# Antibody Fv replacements against a bacterial BolA family transcriptional regulator

Target, a BolA family transcriptional regulator: MTMQQVEVEAWVESALAGSSCTAEDLTGTSDHWRLRVSWNGFVGMSLLQQHRRVMDIMRPRMEGGGDGAVHAVEIHTKTEE

Starting heavy (HC) and light (LC) variable domains, each numbered sequentially: VH: QVQLQESGPGLVEPSGTLSLTCAVSGGSISSNYFWTWVRQTPGTGLEWIGEILYNGISAYNPSLKSRVTISVDKSKNQFSLKLSSVIAADTAAYYCARGGEYFYAFGYWGQGTLVTVSS VL: DIQMTQSPSSLSASVGDRVSITCRASQNIDLPPNWYQQKPGKAPKLLINAAGIRASGVPSRVSGSGSGTDFTLTISSLQSEDFATYYCQQSWLDPLTFGQGTKVEIK

Predicted structure:
Amino acid sequence: MTMQQVEVEAWVESALAGSSCTAEDLTGTSDHWRLRVSWNGFVGMSLLQQHRRVMDIMRPRMEGGGDGAVHAVEIHTKTEE
Amino acid sequence: QVQLQESGPGLVEPSGTLSLTCAVSGGSISSNYFWTWVRQTPGTGLEWIGEILYNGISAYNPSLKSRVTISVDKSKNQFSLKLSSVIAADTAAYYCARGGEYFYAFGYWGQGTLVTVSS
Amino acid sequence: DIQMTQSPSSLSASVGDRVSITCRASQNIDLPPNWYQQKPGKAPKLLINAAGIRASGVPSRVSGSGSGTDFTLTISSLQSEDFATYYCQQSWLDPLTFGQGTKVEIK
């Protein structure tokens, strides 16, 4: 099973109210995604904390306890400005 | 099954550098998990030292930040801890762990290794 | 830093007893703590994650509850293998912090 680009983006955005997420399919197989997440809620978090928050959102859709629709992610975070 | 194992010298001189390696087997260090060091003393309990992603993004406990470095060696499937300028209070059992299990749980731990700082 | 304060520091109990261990955060946390068991000479073992999900092999007599600043680990009917030290751990903000531990002893 896999996710579509818009489904990945909506998954993140629904979990982080007021965020925006752009997802890029890195391999063309719909299971390796680059995620660019912009969210004002990251203010005051270290870069690693920001990555942890995004990984918590993605884990239910990944292997290792989730449904396995996503195999790997490359996470990029920033605050809204 | 993912397994983690600490290695390194058990005795370090004061003002020296504590250096440990964690070998990861049954899984890839390049996976979407967080590679963590935690230490434990009888008097202070468990203390998070810091953690690192495969791409070098890291965070450290502010109490140790000026003295600590955590590194990843992807080719060896290992990550490491260096703690400089050690003092007696750094005597502890040191554990490596894999974090980022669902909700940042530490689901896999090494057996731990005792490091003694002794004059 | 978020300090996690456990109580009691130790307790004595018999097999079959209901045991509750509390963990108080120094500020509200939006993610409940993870809970670990540790036996002498061994690494900590994950029991329950922040979502209240038990790790593989953890019996249903072990459960977590609470919100805000006050959290509880409950063992509904203590068994001989449950005599150990228990830790809570918050993962809401850096630095990640552990409670000081609660030792559960026989009698």

All structures and binding outcomes here are computed predictions, and none comes from an assay.

## 1. HC F34->W/HC S58->F/LC L96->Q

The HC F34->W/HC S58->F/LC L96->Q mutant is a far weaker predicted binder than the starting design. Originally, HC F34 in CDR-H1 rests against target helix residues L48, H51, R52 and M55, HC S58 grazes target L48, and LC L96 lies against target R52. The mutant cannot be placed reliably, and no single replacement can be blamed.

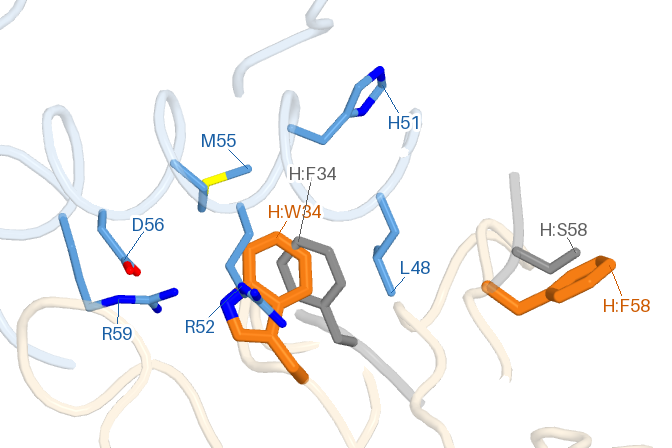
HC F34->W/HC S58->F near target L48, H51, R52 and M55, with old side chains gray, new ones orange and target residues blue. Here and below, any dashes link polar atoms that lie close in one sampled model; the text follows the consensus of the predictions, so the two can differ.

## 2. HC Y104->S

Under HC Y104->S, predicted affinity goes up. The CDR-H3 tyrosine packs against target R52 and hydrogen-bonds to its backbone. Serine keeps the packing and instead bonds to target D56 through both backbone and side chain, suggesting that a smaller residue fits better here. This becomes the best design so far.

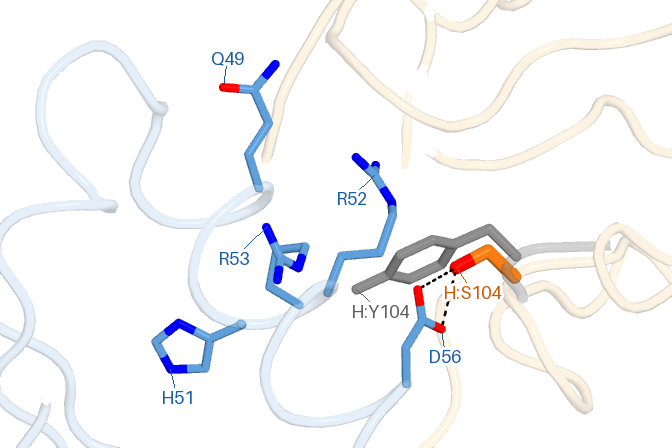
HC Y104->S near target R52, R53 and D56.

## 3. HC N32->Q/HC G100->K/HC F103->Y

Owing to HC N32->Q/HC G100->K/HC F103->Y, the modelled complex weakens greatly. The backbones of HC N32 and G100 normally bond to target R59, while HC F103 only brushes target D56. Lysine may be repelled by the arginine, but no dependable pose emerges to test this.

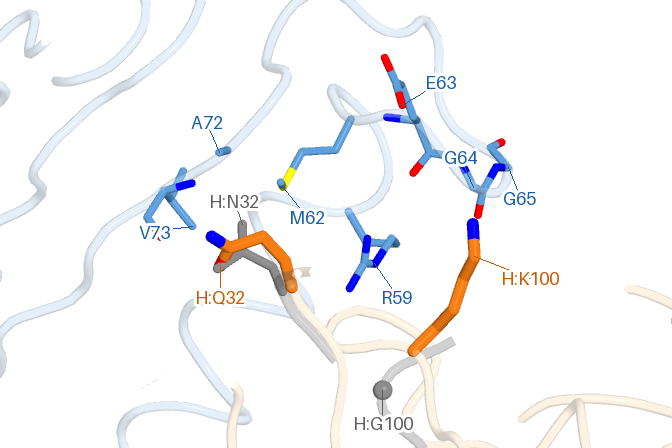
HC N32->Q/HC G100->K laid onto the earlier pose, near target R59, M62 and V73.

## 4. HC A59->K

The HC A59->K mutant, set against the best design so far, is a far weaker predicted binder. The CDR-H2 alanine sits against target L48. The mutant has no reliable pose, plausibly because a long, charged side chain suits this close, nonpolar contact poorly.

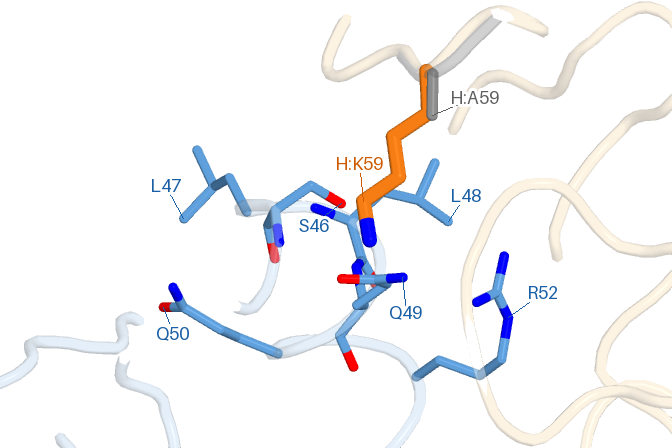
HC A59->K laid onto the earlier pose, near target L47, L48 and R52.

## 5. HC S104->G

Under HC S104->G, predicted affinity holds steady. Glycine gives up the packing on target R52 and the side-chain bond to target D56, but keeps the backbone bond. Small size and backbone bonding therefore seem more important than the hydroxyl. Serine is retained.

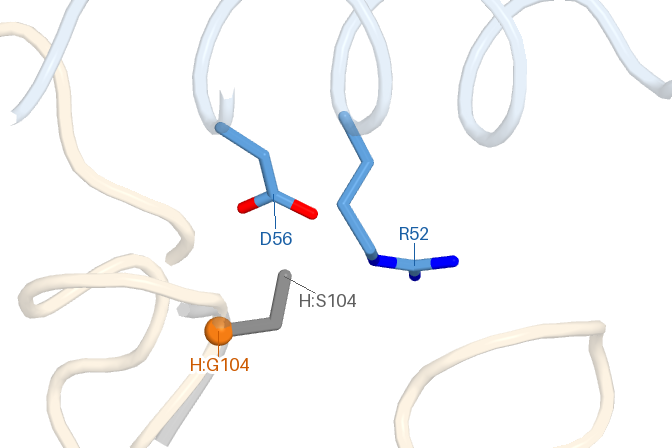
HC S104->G beside target R52 and D56.

## 6. HC E51->S

With HC E51->S, the modelled complex weakens sharply. Serine still touches target L48 but loses the CDR-H2 glutamate's salt bridge to target R52. Packing also lapses at target R52, M55 and M62, although HC F103 gains contact with target D56. The charge pair probably anchors the surrounding interface.

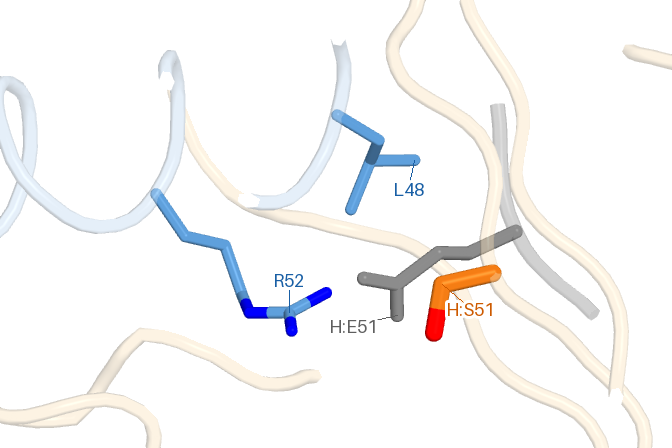
HC E51->S beside target L48 and R52.

## 7. HC Y33->L/HC F34->N

The HC Y33->L/HC F34->N mutant is predicted to bind far more weakly than the best design so far. HC Y33 packs against target R59, and HC F34 covers target L48, R52 and M55. Their replacements merely graze R59 and R52, respectively. Lost aromatic surface is a likely cause, though each ring's share is unresolved.

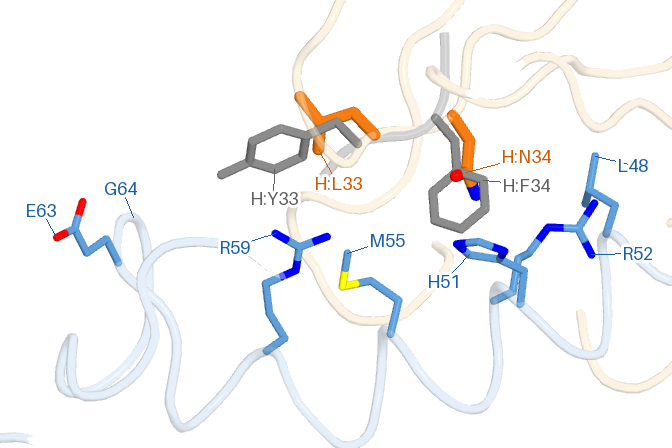
HC Y33->L/HC F34->N near target L48, R52, M55 and R59.

## 8. HC N32->V

Under HC N32->V, predicted affinity drops steeply. Valine preserves the packing on target M55 and the backbone bond to target R59. It loses contact with target M62 and V73, including a hydrogen bond to the V73 backbone. Asparagine's amide appears well suited to reaching this strand.

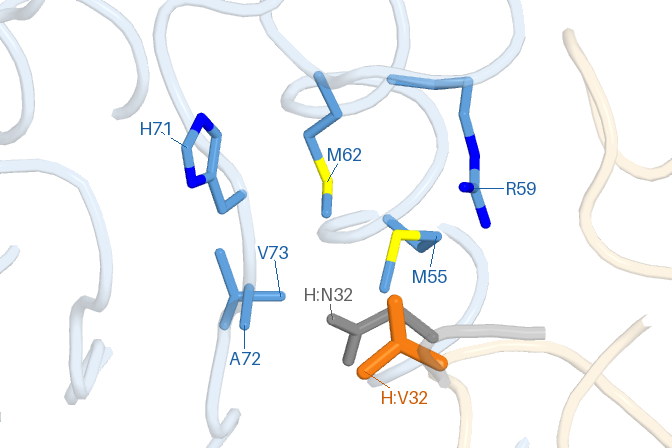
HC N32->V near target M55, R59, M62 and V73.

## 9. HC N32->T/HC E101->Q

Owing to HC N32->T/HC E101->Q, the modelled complex weakens greatly. Threonine lacks the amide that reaches target V73, and glutamine removes a negative charge that skims target R59. Either could matter, and the pose is too uncertain to show new contacts.

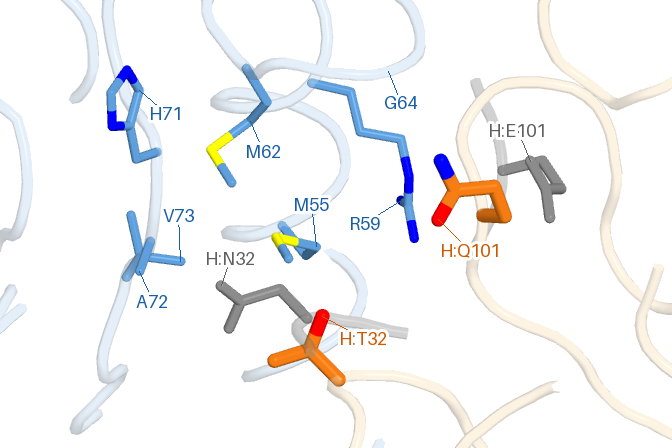
HC N32->T/HC E101->Q near target M55, R59 and V73.

## 10. HC G99->D/HC S104->Y

The HC G99->D/HC S104->Y mutant is a far weaker predicted binder than the best design so far. Aspartate adds a salt bridge to target R52 where glycine has no steady contact. Tyrosine trades the bonds to target D56 for bonds to the backbone of target R52 and R53. The added charge pair does not compensate for restoring the less favored tyrosine, and may carry its own cost.

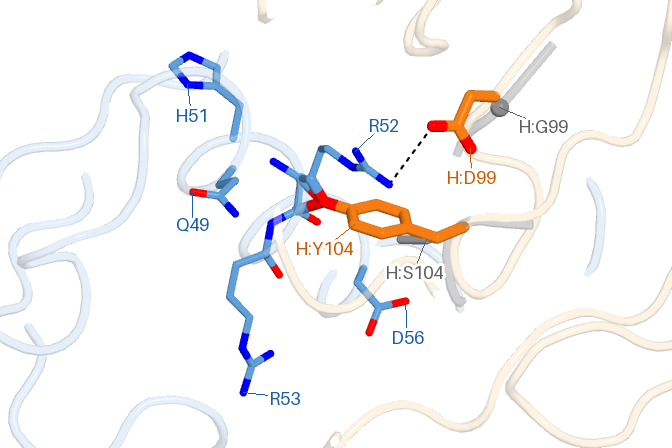
HC G99->D/HC S104->Y near target R52, R53 and D56.

## 11. HC A59->I

Under HC A59->I, predicted affinity goes down. Isoleucine touches target L48 as alanine does, and CDR-H3 even gains contacts with target D56 and G65, so the contacts do not explain the loss. Together with the lysine mutant, this suggests limited room.

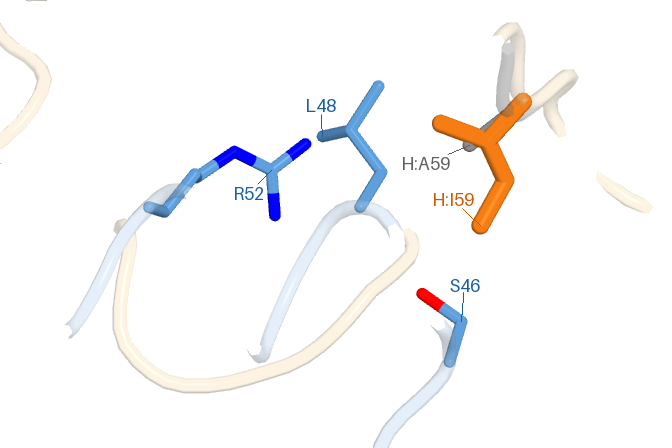
HC A59->I near target S46, L48 and R52.

## 12. HC S104->Y/LC L96->W

With HC S104->Y/LC L96->W, the modelled complex weakens sharply. Tryptophan in CDR-L3 packs on target R52 as leucine does, while tyrosine bonds to R52 and only packs against target D56. HC G100 loses its bond to target R59, and HC Y102 leaves target R59 and P60. Two bulky rings may displace CDR-H3.

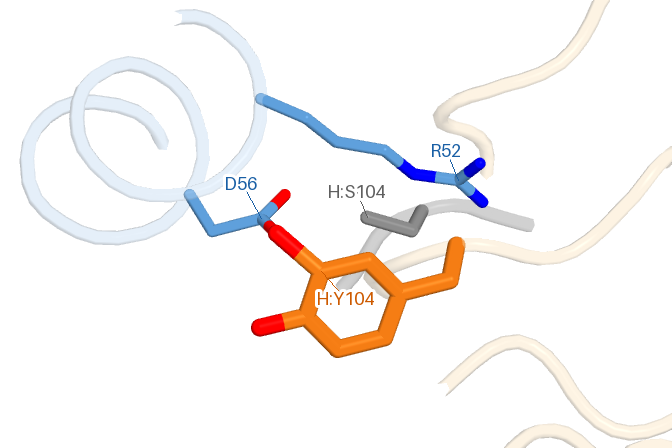
HC S104->Y beside target R52 and D56.

## 13. HC Y33->I/HC I57->V/HC S58->F

The HC Y33->I/HC I57->V/HC S58->F mutant is predicted to bind far more weakly than the best design so far. It removes the ring against target R59, shortens the side chain covering target L47, L48 and H51, and adds bulk near target L48. Without a trustworthy pose, the cause remains open.

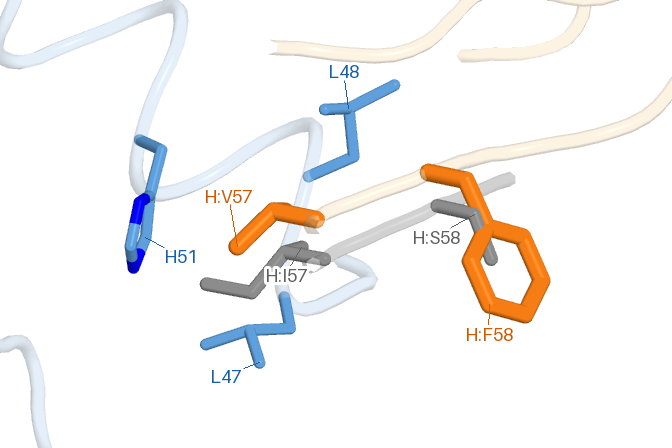
HC I57->V/HC S58->F near target L47, L48 and H51.

## 14. HC Y54->H/LC P32->Y/LC L93->G

Under HC Y54->H/LC P32->Y/LC L93->G, predicted affinity goes up. HC position 54 loses its faint contact with target V73 and I75, LC position 32 has no steady contact before or after, and LC position 93 still grazes target Q49. These contacts do not explain the gain. All three replacements pass into the best design so far.

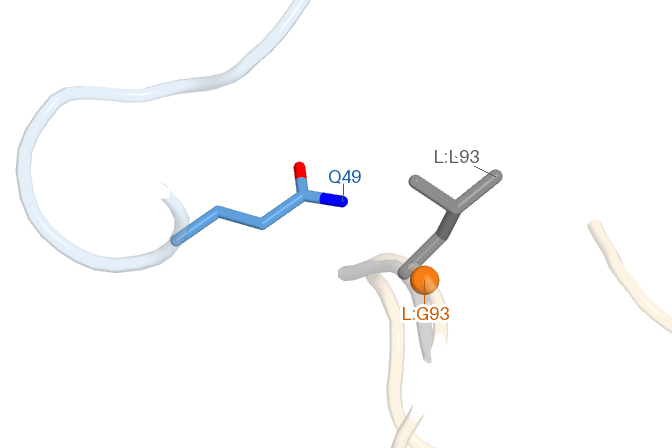
LC L93->G beside target Q49.

## 15. HC L53->R/LC G93->A/LC L96->E

Owing to HC L53->R/LC G93->A/LC L96->E, the modelled complex weakens greatly. Arginine adds a hydrogen bond to target H51, glutamate adds a salt bridge to target R52, and alanine still only brushes target Q49. Meanwhile, HC I57, Y102 and S104 lose packing on target H51, G65 and R52, respectively. Burying charges in place of leucines may cost more than the new bonds return.

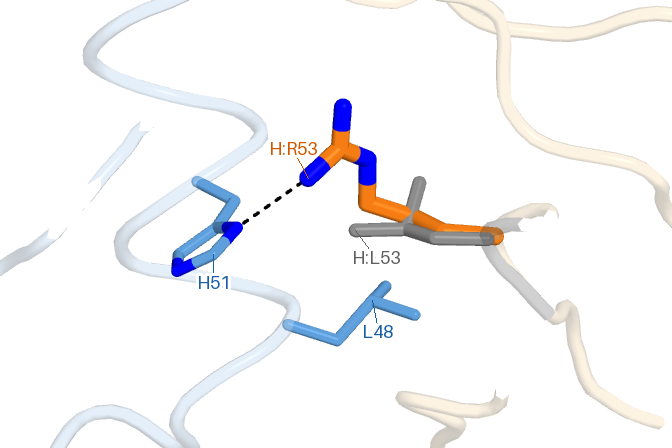
HC L53->R beside target L48 and H51.

## 16. HC S58->E

The HC S58->E mutant and the best design so far are roughly equivalent predicted binders. Glutamate, like serine, only skims target L48, so its charge probably stays in solvent. The replacement is not kept.

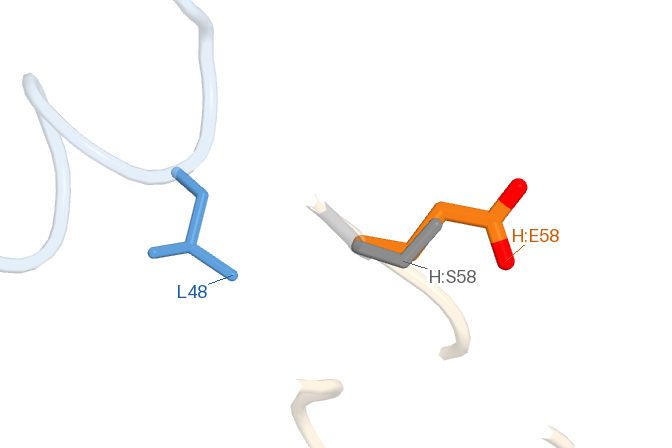
HC S58->E beside target L48.

## 17. HC S58->Q

Under HC S58->Q, predicted affinity holds steady. The neutral amide makes the same marginal contact with target L48, suggesting that this position tolerates polar side chains without benefiting from them. Serine stays.

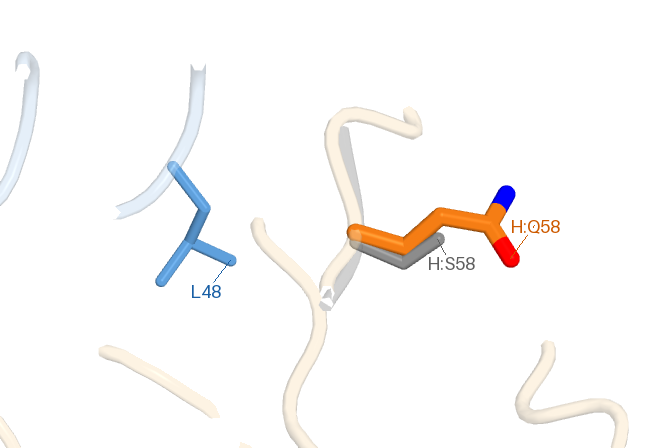
HC S58->Q beside target L48.

## 18. HC Y102->F/LC S91->T

Owing to HC Y102->F/LC S91->T, the modelled complex strengthens. Phenylalanine keeps the packing on target P60 and G65 and adds target R59, while threonine, like serine, grazes target R52. LC Y32 now packs against target D56 and hydrogen-bonds to it. These contacts may explain the gain, though neither replacement is tested alone. Both are kept.

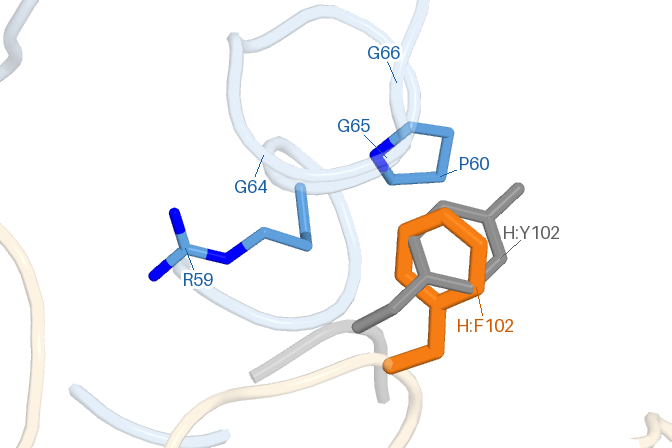
HC Y102->F near target R59, P60 and G65.

## Final design and target preferences

Mutant 18 is the best overall. It carries HC Y54->H/HC Y102->F/HC Y104->S/LC P32->Y/LC S91->T/LC L93->G and is predicted to bind far more strongly than the starting design, with a confidently modelled interface.

Final sequence: VH: QVQLQESGPGLVEPSGTLSLTCAVSGGSISSNYFWTWVRQTPGTGLEWIGEILHNGISAYNPSLKSRVTISVDKSKNQFSLKLSSVIAADTAAYYCARGGEFFSAFGYWGQGTLVTVSS VL: DIQMTQSPSSLSASVGDRVSITCRASQNIDLYPNWYQQKPGKAPKLLINAAGIRASGVPSRVSGSGSGTDFTLTISSLQSEDFATYYCQQTWGDPLTFGQGTKVEIK

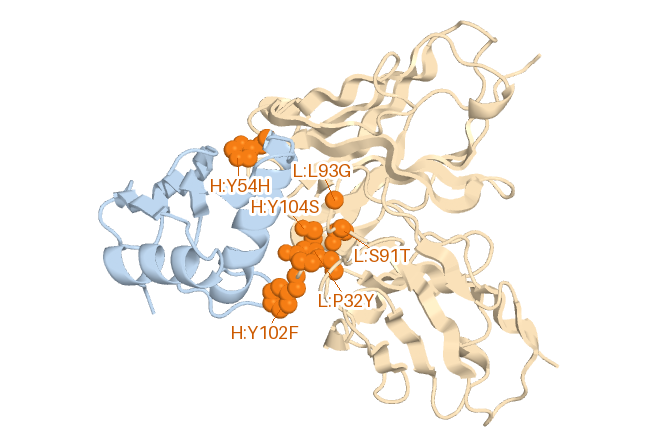
The final complex, with the target pale blue, the binder pale orange and side chains that differ from the start as orange spheres.

The predictions favor a binder that combines nonpolar packing with well-placed polar groups along target L47 to P60. Target R52 pairs with acidic HC E51 and LC D94. Target L47, L48, H51 and M55 are covered by hydrophobic HC F34, L53, I57 and a small HC A59. Target R59 takes aromatic packing from HC Y33 and F102, plus backbone bonds from HC N32 and G100. The HC N32 amide reaches target V73. Target D56 is best met by a small residue at HC 104, with LC Y32 alongside, while LC W92 bonds through its backbone to target Q49 and R53.

The predictions disfavor losing the HC E51 charge or the HC N32 amide, enlarging HC A59, and restoring tyrosine at HC 104. On less direct evidence from combined replacements, they also disfavor removing the CDR-H1 rings or crowding further charges around target H51 and R52.